# Side-chain preferences at a nanobody interface with SRP19

The target is the signal recognition particle 19 kDa protein (SRP19) from Methanomicrobiales: MAAGECIIYPCYFNAAYSRAEGRRVPRSIGVKAPVLTDLERALKKSGIPFRAEDKHHPAHWTRREGRLVVEWKEKKELLIRKVAQRLEARK

The starting binder is a nanobody (VHH) of 124 residues: QVQLVESGGGLVQTGDSLRLSCAASGRTSSINEMGWFRQAPGKERELVAAIDWSDGDPYYADFAKGRFTISRDNAKNMLYLRMSSLKPEDTAVYYCAASTSKTWNLDPSNFAYWGQGTQVTVSS

This is the structural model for those sequences.
Amino acid sequence: MAAGECIIYPCYFNAAYSRAEGRRVPRSIGVKAPVLTDLERALKKSGIPFRAEDKHHPAHWTRREGRLVVEWKEKKELLIRKVAQRLEARK
Amino acid sequence: QVQLVESGGGLVQTGDSLRLSCAASGRTSSINEMGWFRQAPGKERELVAAIDWSDGDPYYADFAKGRFTISRDNAKNMLYLRMSSLKPEDTAVYYCAASTSKTWNLDPSNFAYWGQGTQVTVSS
């Protein structure tokens, strides 16, 4: 992984998943059935650079949910929190 | 290569509306993102609005929210900026820009193609 980049997956934010299945946020903050475009929109609205890749989370190798490579220089947990906040604010 | 030509600028009064147009030509199938930037004398070029070329999803700078609307016509390869409630502070050269990068990034350095600019002057 290149310096200043990190990877995020839709499963990080899925309230229906266990942490073993890839959830990275508390269930109370997670959302129902997040898809890649939900994450893309959250990043676009936040002004955070990213690109999409057609790859899957290791825990879900049979699913082609995609992932985002995000230009991010701070702690990954902060990025995850920012995205989760944007996903929650959607109506 | 991609070529961009802006039009629609001019001299208007505070409170007026203007619509800027940008015609894209050349290898337009490679465009992933387009945007409007502006530059006032003595200032750095700043983002006004950007749009995802594939789905039309827009982004606006804070000063543009509620007053400006970016839109596109894919069939004609046209990008638009409707500006309303114009203020003297909006006086600048407005540039159309395009990116063929797979990275969504709002920094001017992400945009490889630029038009020559169109002057918008808002008098009090």

Residues are numbered sequentially along each chain, without an antibody numbering scheme. The site on the target comprises a helical stretch (R41 and L43 to S46), the loop that follows it (G47 to P49) and the strand residues F50, R51 and E71. In the starting binder's CDR2, D52 and D57 form salt bridges with target K44, while Y59 lies against target K45. In CDR3, W104 rests on target K44 and F50, sharing a backbone hydrogen bond with the latter, and N105 touches target P49.

All structures and outcomes here are predictions from a structural model, plausible but untested by experiment. Each step makes one or two substitutions in the best design so far and is compared with that design.

## CDR3 and the target's strands

The first step, N105K in CDR3, is predicted to boost binding. The asparagine only rests on target P49, whereas lysine keeps that contact and extends to a salt bridge with target E71. A long, positively charged side chain seems well suited to passing over the proline and reaching the carboxylate. Binder D57 also gains a salt bridge with target K45, and K105 is carried forward.

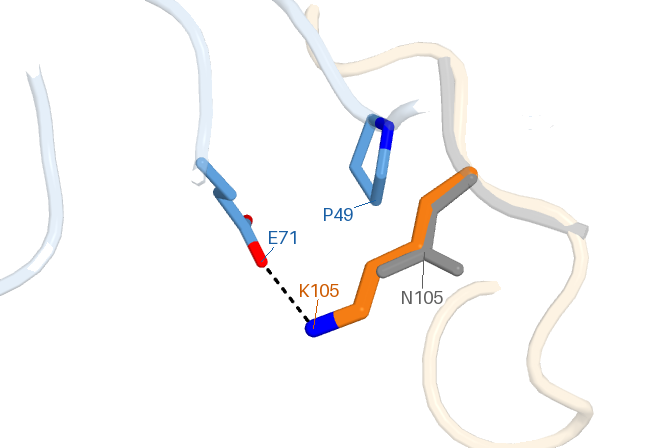
N105K beside target P49 and E71, with the old side chain in gray, the new one in orange and the target's residues in blue. Throughout, dashed lines are the polar contacts of just the one model drawn; only those that persist from model to model count as bonds in the text.

With T103S, also in CDR3, the design ranks far worse. The threonine only grazes target F50, R51 and E71, and with serine the binder can no longer be placed on the target with confidence. Such light contacts do not explain so large an effect, although the branched threonine may help shape the loop. T103 stays.

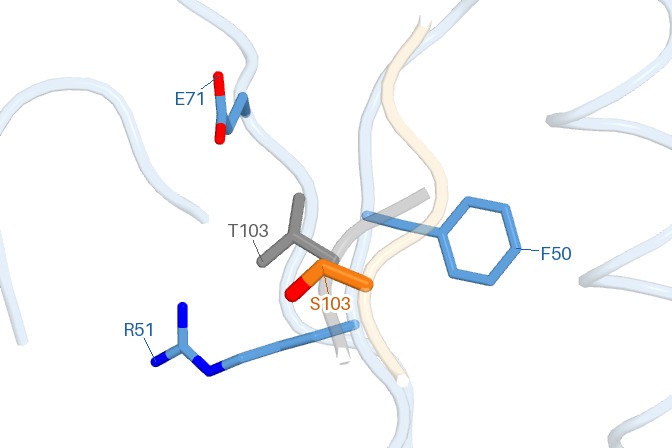
T103S near target F50, R51 and E71.

K105H ranks far worse than the best design so far. In place of a complex in which lysine spans target P49 and E71, there is no reliable binding geometry to inspect. Histidine is shorter and mostly uncharged at neutral pH, so it is probably a poor replacement in the ion pair. The lysine is retained.

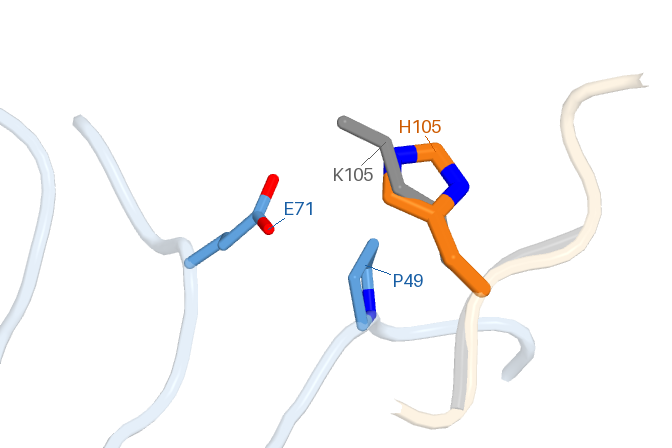
K105H with target P49 and E71.

## The helix face and the edges of the site

D57L, in CDR2, ranks better. At this stage the aspartate forms salt bridges with target R41 and K45, and leucine exchanges them for packing against R41, K44 and K45. Arginine and lysine carry their charges on long hydrocarbon stems, which together can offer a nonpolar surface. Covering these stems may be worth more than exposed ion pairs that compete with water. L57 is adopted.

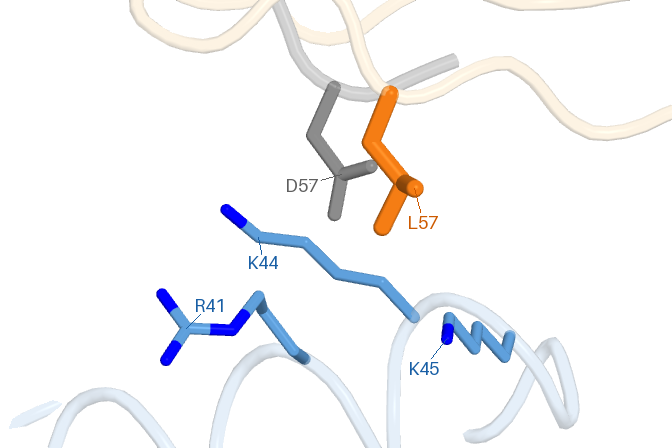
D57L against target R41, K44 and K45.

The paired substitution E33L/T103I also ranks better, and both changes are carried forward. Position 33, in CDR1, has no persistent contact with the target as glutamate or leucine, and I103 skims target F50, R51 and E71 much as threonine does. Elsewhere, binder Y59 gains contact with target S46. The contacts give little explanation for the gain, and this step alone cannot assign it to either substitution.

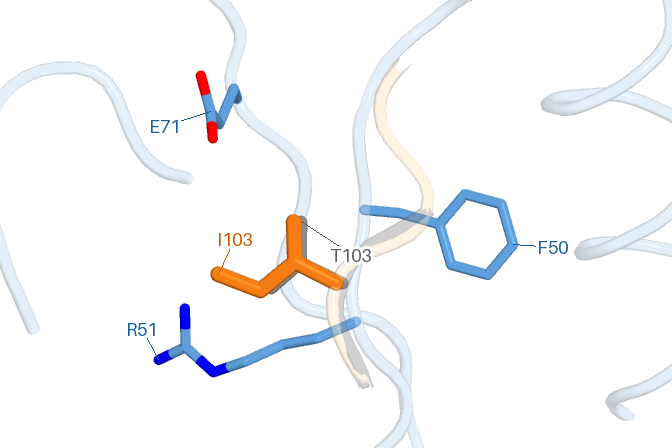
T103I near target F50, R51 and E71.

K105Q is predicted to diminish binding. Glutamine still lies on target P49 and reaches E71, but it offers a neutral hydrogen bond where lysine offers a salt bridge. Since both partners remain in contact, the likely loss is the positive charge. K105 remains.

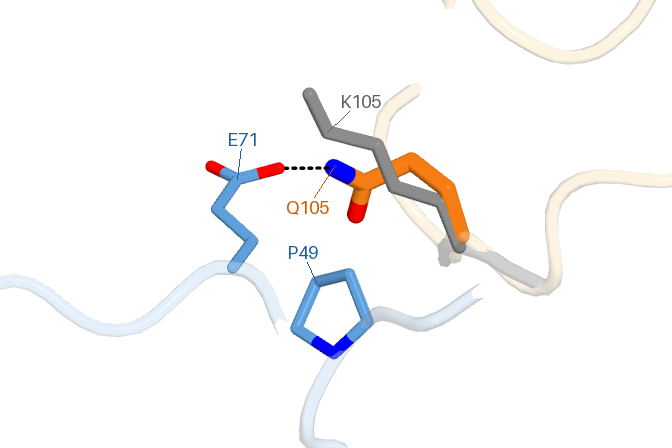
K105Q beside target P49 and E71.

Reversing one earlier substitution, I103T, leaves the ranking about the same. Either residue merely brushes target F50, R51 and E71, although binder Y59 loses its contact with target S46. Because this variant keeps L33, it suggests that E33L supplies most of the pair's gain, by an indirect route that the contacts do not reveal. The best design so far keeps I103.

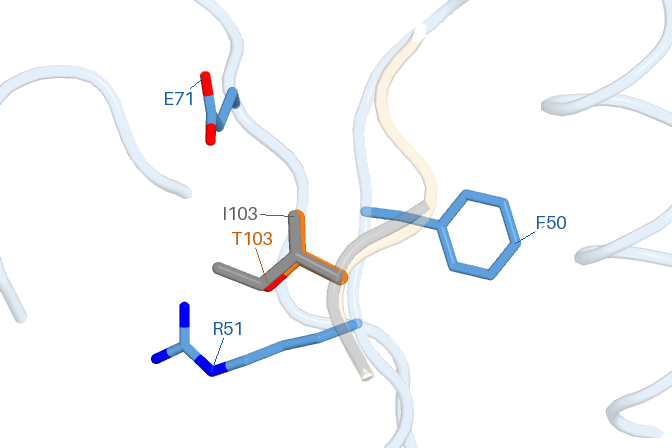
I103T near target F50, R51 and E71.

## The end of the helix and the adjoining loop

The CDR2 substitution Y59K ranks worse. Tyrosine lies across target K45, S46 and G47, where the helix gives way to the loop, while lysine makes only a hydrogen bond to the K45 backbone. It gives up the ring's packing and brings a positive charge toward an already basic surface, either of which could contribute. Y59 is kept.

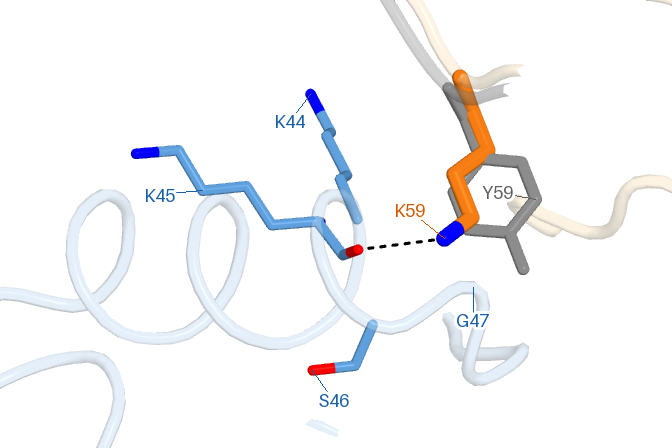
Y59K beside target K44, K45, S46 and G47.

Y59G is predicted to diminish binding sharply. With no side chain, position 59 loses all lasting contact with the target, and binder L57 also ceases to pack on target K45. Glycine may loosen this part of CDR2 as well as leave the end of the helix uncovered. The substitution is discarded.

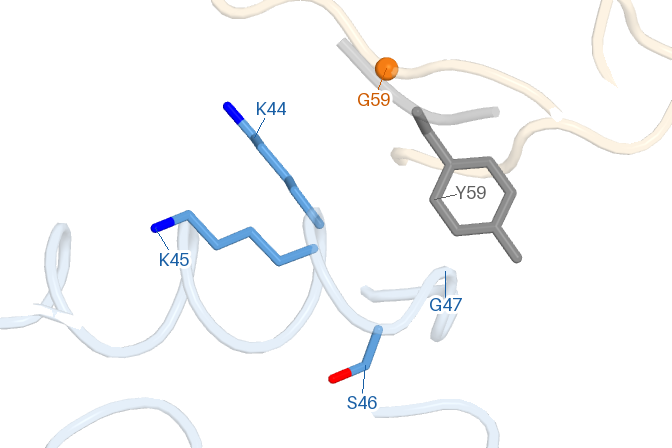
Y59G with target K44, K45, S46 and G47.

Changing two CDR3 residues together, K105N/P108A, gives a design that ranks worse. Asparagine keeps the contact with target P49 but forfeits the salt bridge to E71, and neither proline nor alanine at 108 steadily engages the target. The lost ion pair agrees with the first step, although an effect of P108A on loop shape cannot be excluded. Neither change is kept.

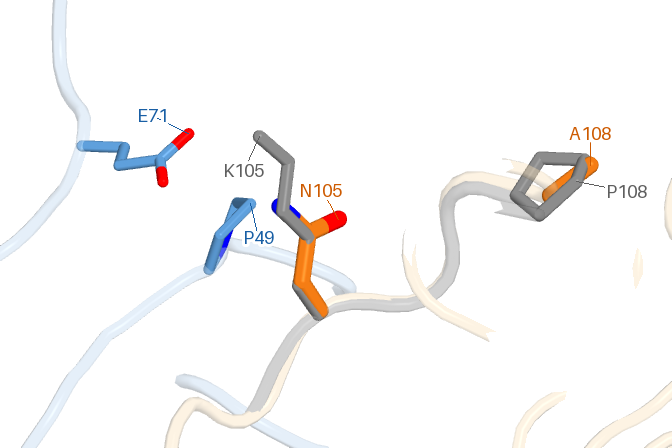
K105N/P108A, shown with target P49 and E71.

K105Y ranks far worse. The lysine's contacts with target P49 and E71 give way to a complex too uncertain to interpret. A rigid, neutral ring cannot reproduce the ion pair and may also be hard to accommodate here, so lysine stays.

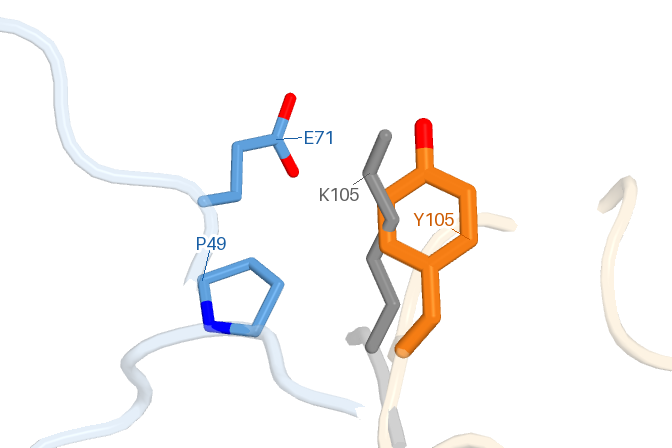
K105Y beside target P49 and E71.

Back in CDR2, L57Y is predicted to diminish binding. Leucine touches target R41, K44 and K45, but tyrosine packs against K44 alone, and binder D52 loses its own packing on that lysine. The larger, flat side chain appears to fit among the basic residues less well than a compact aliphatic one. L57 is retained.

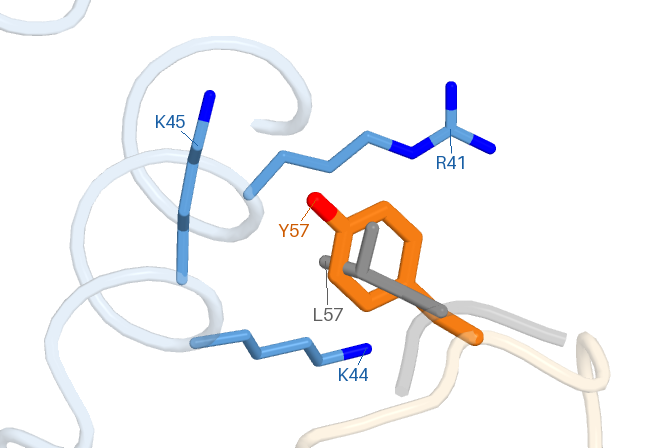
L57Y against target R41, K44 and K45.

With Y59R, the design ranks far worse. Arginine hydrogen-bonds to the backbone of target K45 and touches G47, but the tyrosine's packing on K45 and S46 is gone, and binder L57 loses contact with target R41. Together with Y59K, this suggests that a long cationic side chain is unwelcome here even when it finds a backbone partner. The tyrosine remains.

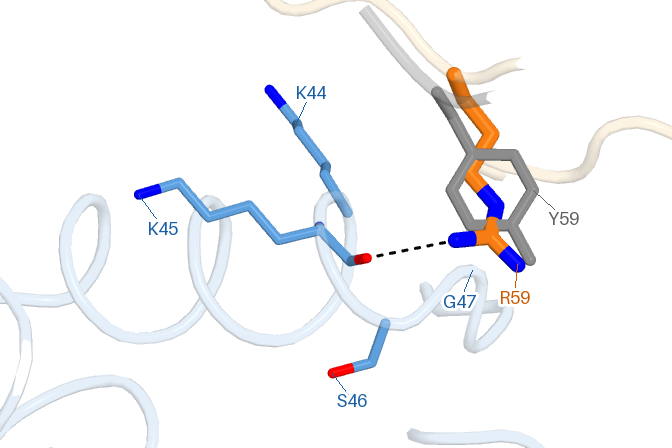
Y59R beside target K44, K45, S46 and G47.

Y59M ranks worse than the best design so far. Methionine only grazes target K44 and does not take over the tyrosine's place on K45, S46 and G47. Hydrophobic character alone therefore seems insufficient, perhaps because a flexible chain does not settle on this surface as a ring does. It is not adopted.

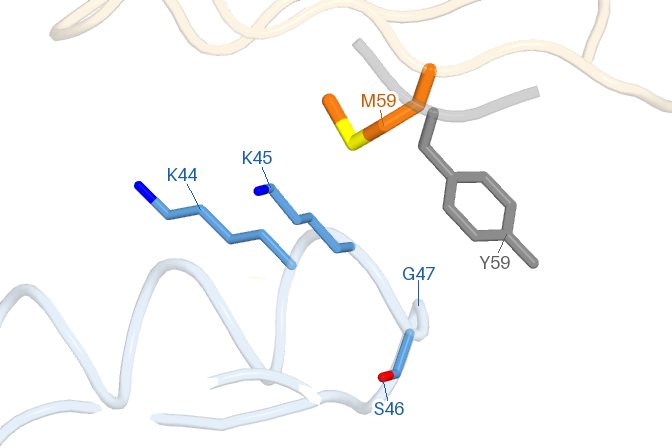
Y59M near target K44, K45, S46 and G47.

K105H, tried again in a binder that now carries L33, L57 and I103, ranks worse. This time the complex is interpretable, with histidine resting on target P49 and hydrogen-bonding to E71 in place of the salt bridge. The intervening substitutions may help hold the binder in position, but, as with glutamine, a hydrogen bond seems not to match the ion pair. K105 is kept.

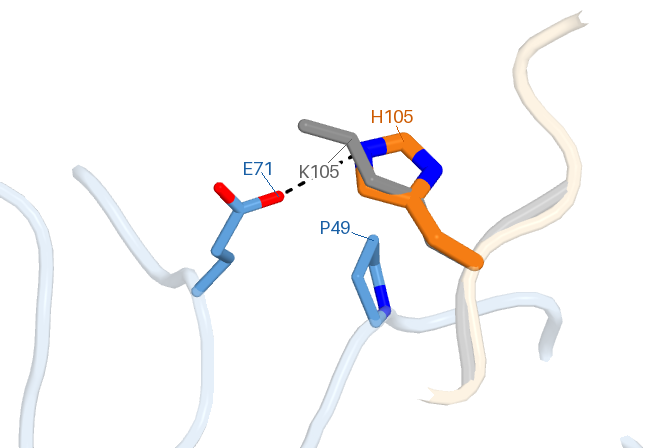
K105H in the later design, with target P49 and E71.

Y59N leaves predicted binding essentially unchanged. Asparagine gives up the packing on target K45, S46 and G47 and instead hydrogen-bonds to the backbone of K44. The ring is thus not indispensable: a short, neutral amide may compensate through the backbone without the charge that lysine and arginine bring. With no clear gain, Y59 stays.

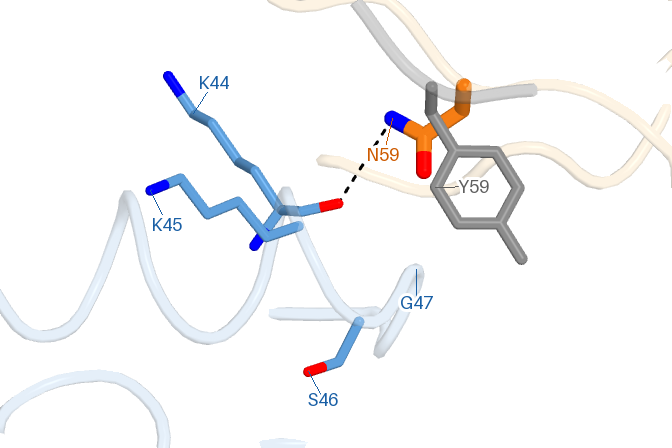
Y59N beside target K44, K45, S46 and G47.

## The binder residues around target K44

The CDR2 pair D55N/L57I ranks far worse. D55 forms a salt bridge with target K44, which N55 hardly touches, and I57 keeps target R41 and K45 but loses K44. Binder W104 also comes away from target G47 and I48. Both substitutions reduce contact with the same lysine, a plausible cause, but their individual effects cannot be separated. Both are dropped.

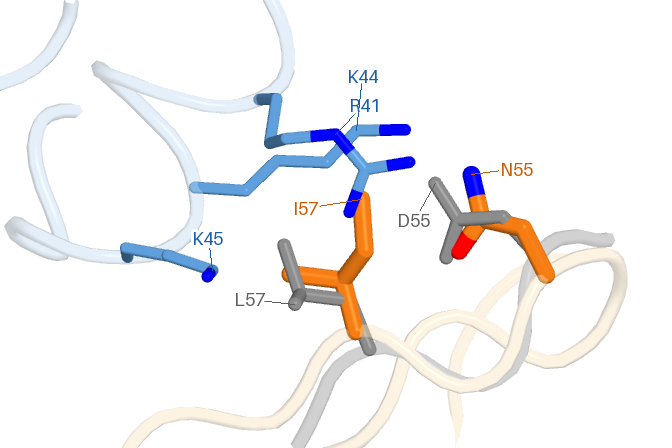
D55N/L57I with target R41, K44 and K45.

L57D/W104F is predicted to diminish binding greatly. Aspartate at 57 makes only glancing contact with target R41, without its earlier salt bridges. Phenylalanine at 104 preserves the packing on target K44 and F50 and the backbone hydrogen bond, but lacks the tryptophan's reach to G47 and I48. Binder Y59 trades target S46 and G47 for K44, and binder D52 loses its packing on K44. Since aspartate has already ranked below leucine at 57, the smaller ring cannot be assigned the whole loss, or any definite share. Neither substitution is kept.

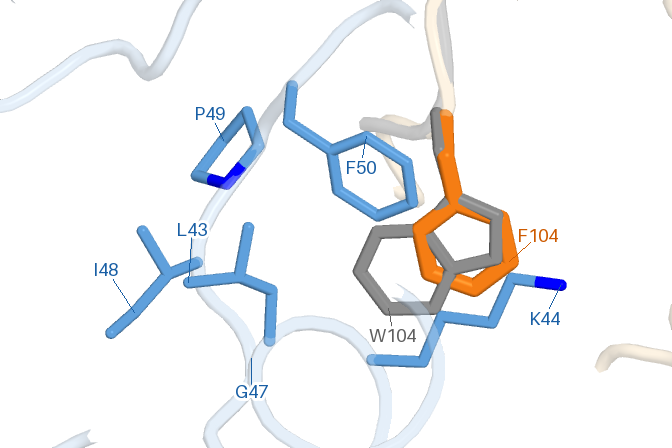
W104F with target L43, K44, G47, I48, P49 and F50.

## The interface as a whole

The best design overall carries E33L/D57L/T103I/N105K, ranks far better than the starting nanobody and has a confidently predicted interface.

Its sequence is: QVQLVESGGGLVQTGDSLRLSCAASGRTSSINLMGWFRQAPGKERELVAAIDWSDGLPYYADFAKGRFTISRDNAKNMLYLRMSSLKPEDTAVYYCAASTSKIWKLDPSNFAYWGQGTQVTVSS

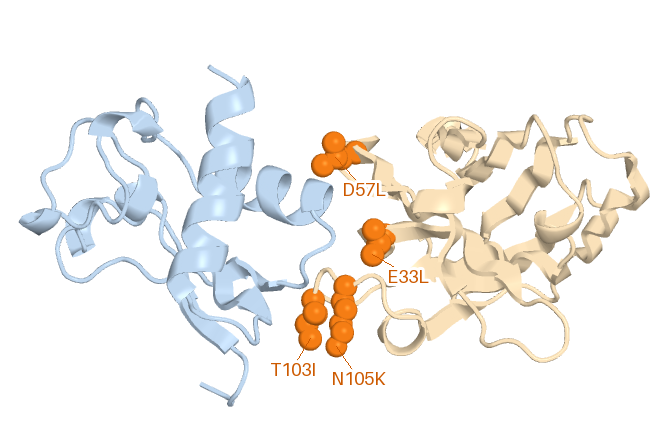
The final complex, with the target in pale blue, the binder in pale orange and the side chains that differ from the start as orange spheres.

The predictions favor a binder that surrounds target K44 with both charge and packing. Binder D52 and D55 supply the salt bridges, while leucine at 57 covers target R41, K44 and K45 and ranks above aspartate or tyrosine. W104 lies on target K44, G47, I48 and F50 and hydrogen-bonds to the F50 backbone. Keeping D55 and W104 is prudent, although each is altered only in a pair and D52 is never varied.

Opposite target P49 and E71, the preference is for a long, positive side chain at binder position 105: lysine ranks above asparagine, glutamine, histidine and tyrosine. At the end of the target's helix, binder position 59 is best served by tyrosine, which packs, or asparagine, which bonds to the backbone. Lysine, methionine and especially arginine and glycine are disfavored there.

At the margins, the predictions accept threonine or isoleucine at binder position 103, both branched close to the backbone, and disfavor serine. They also appear to prefer leucine to glutamate at binder position 33, even though it makes no lasting contact with the target.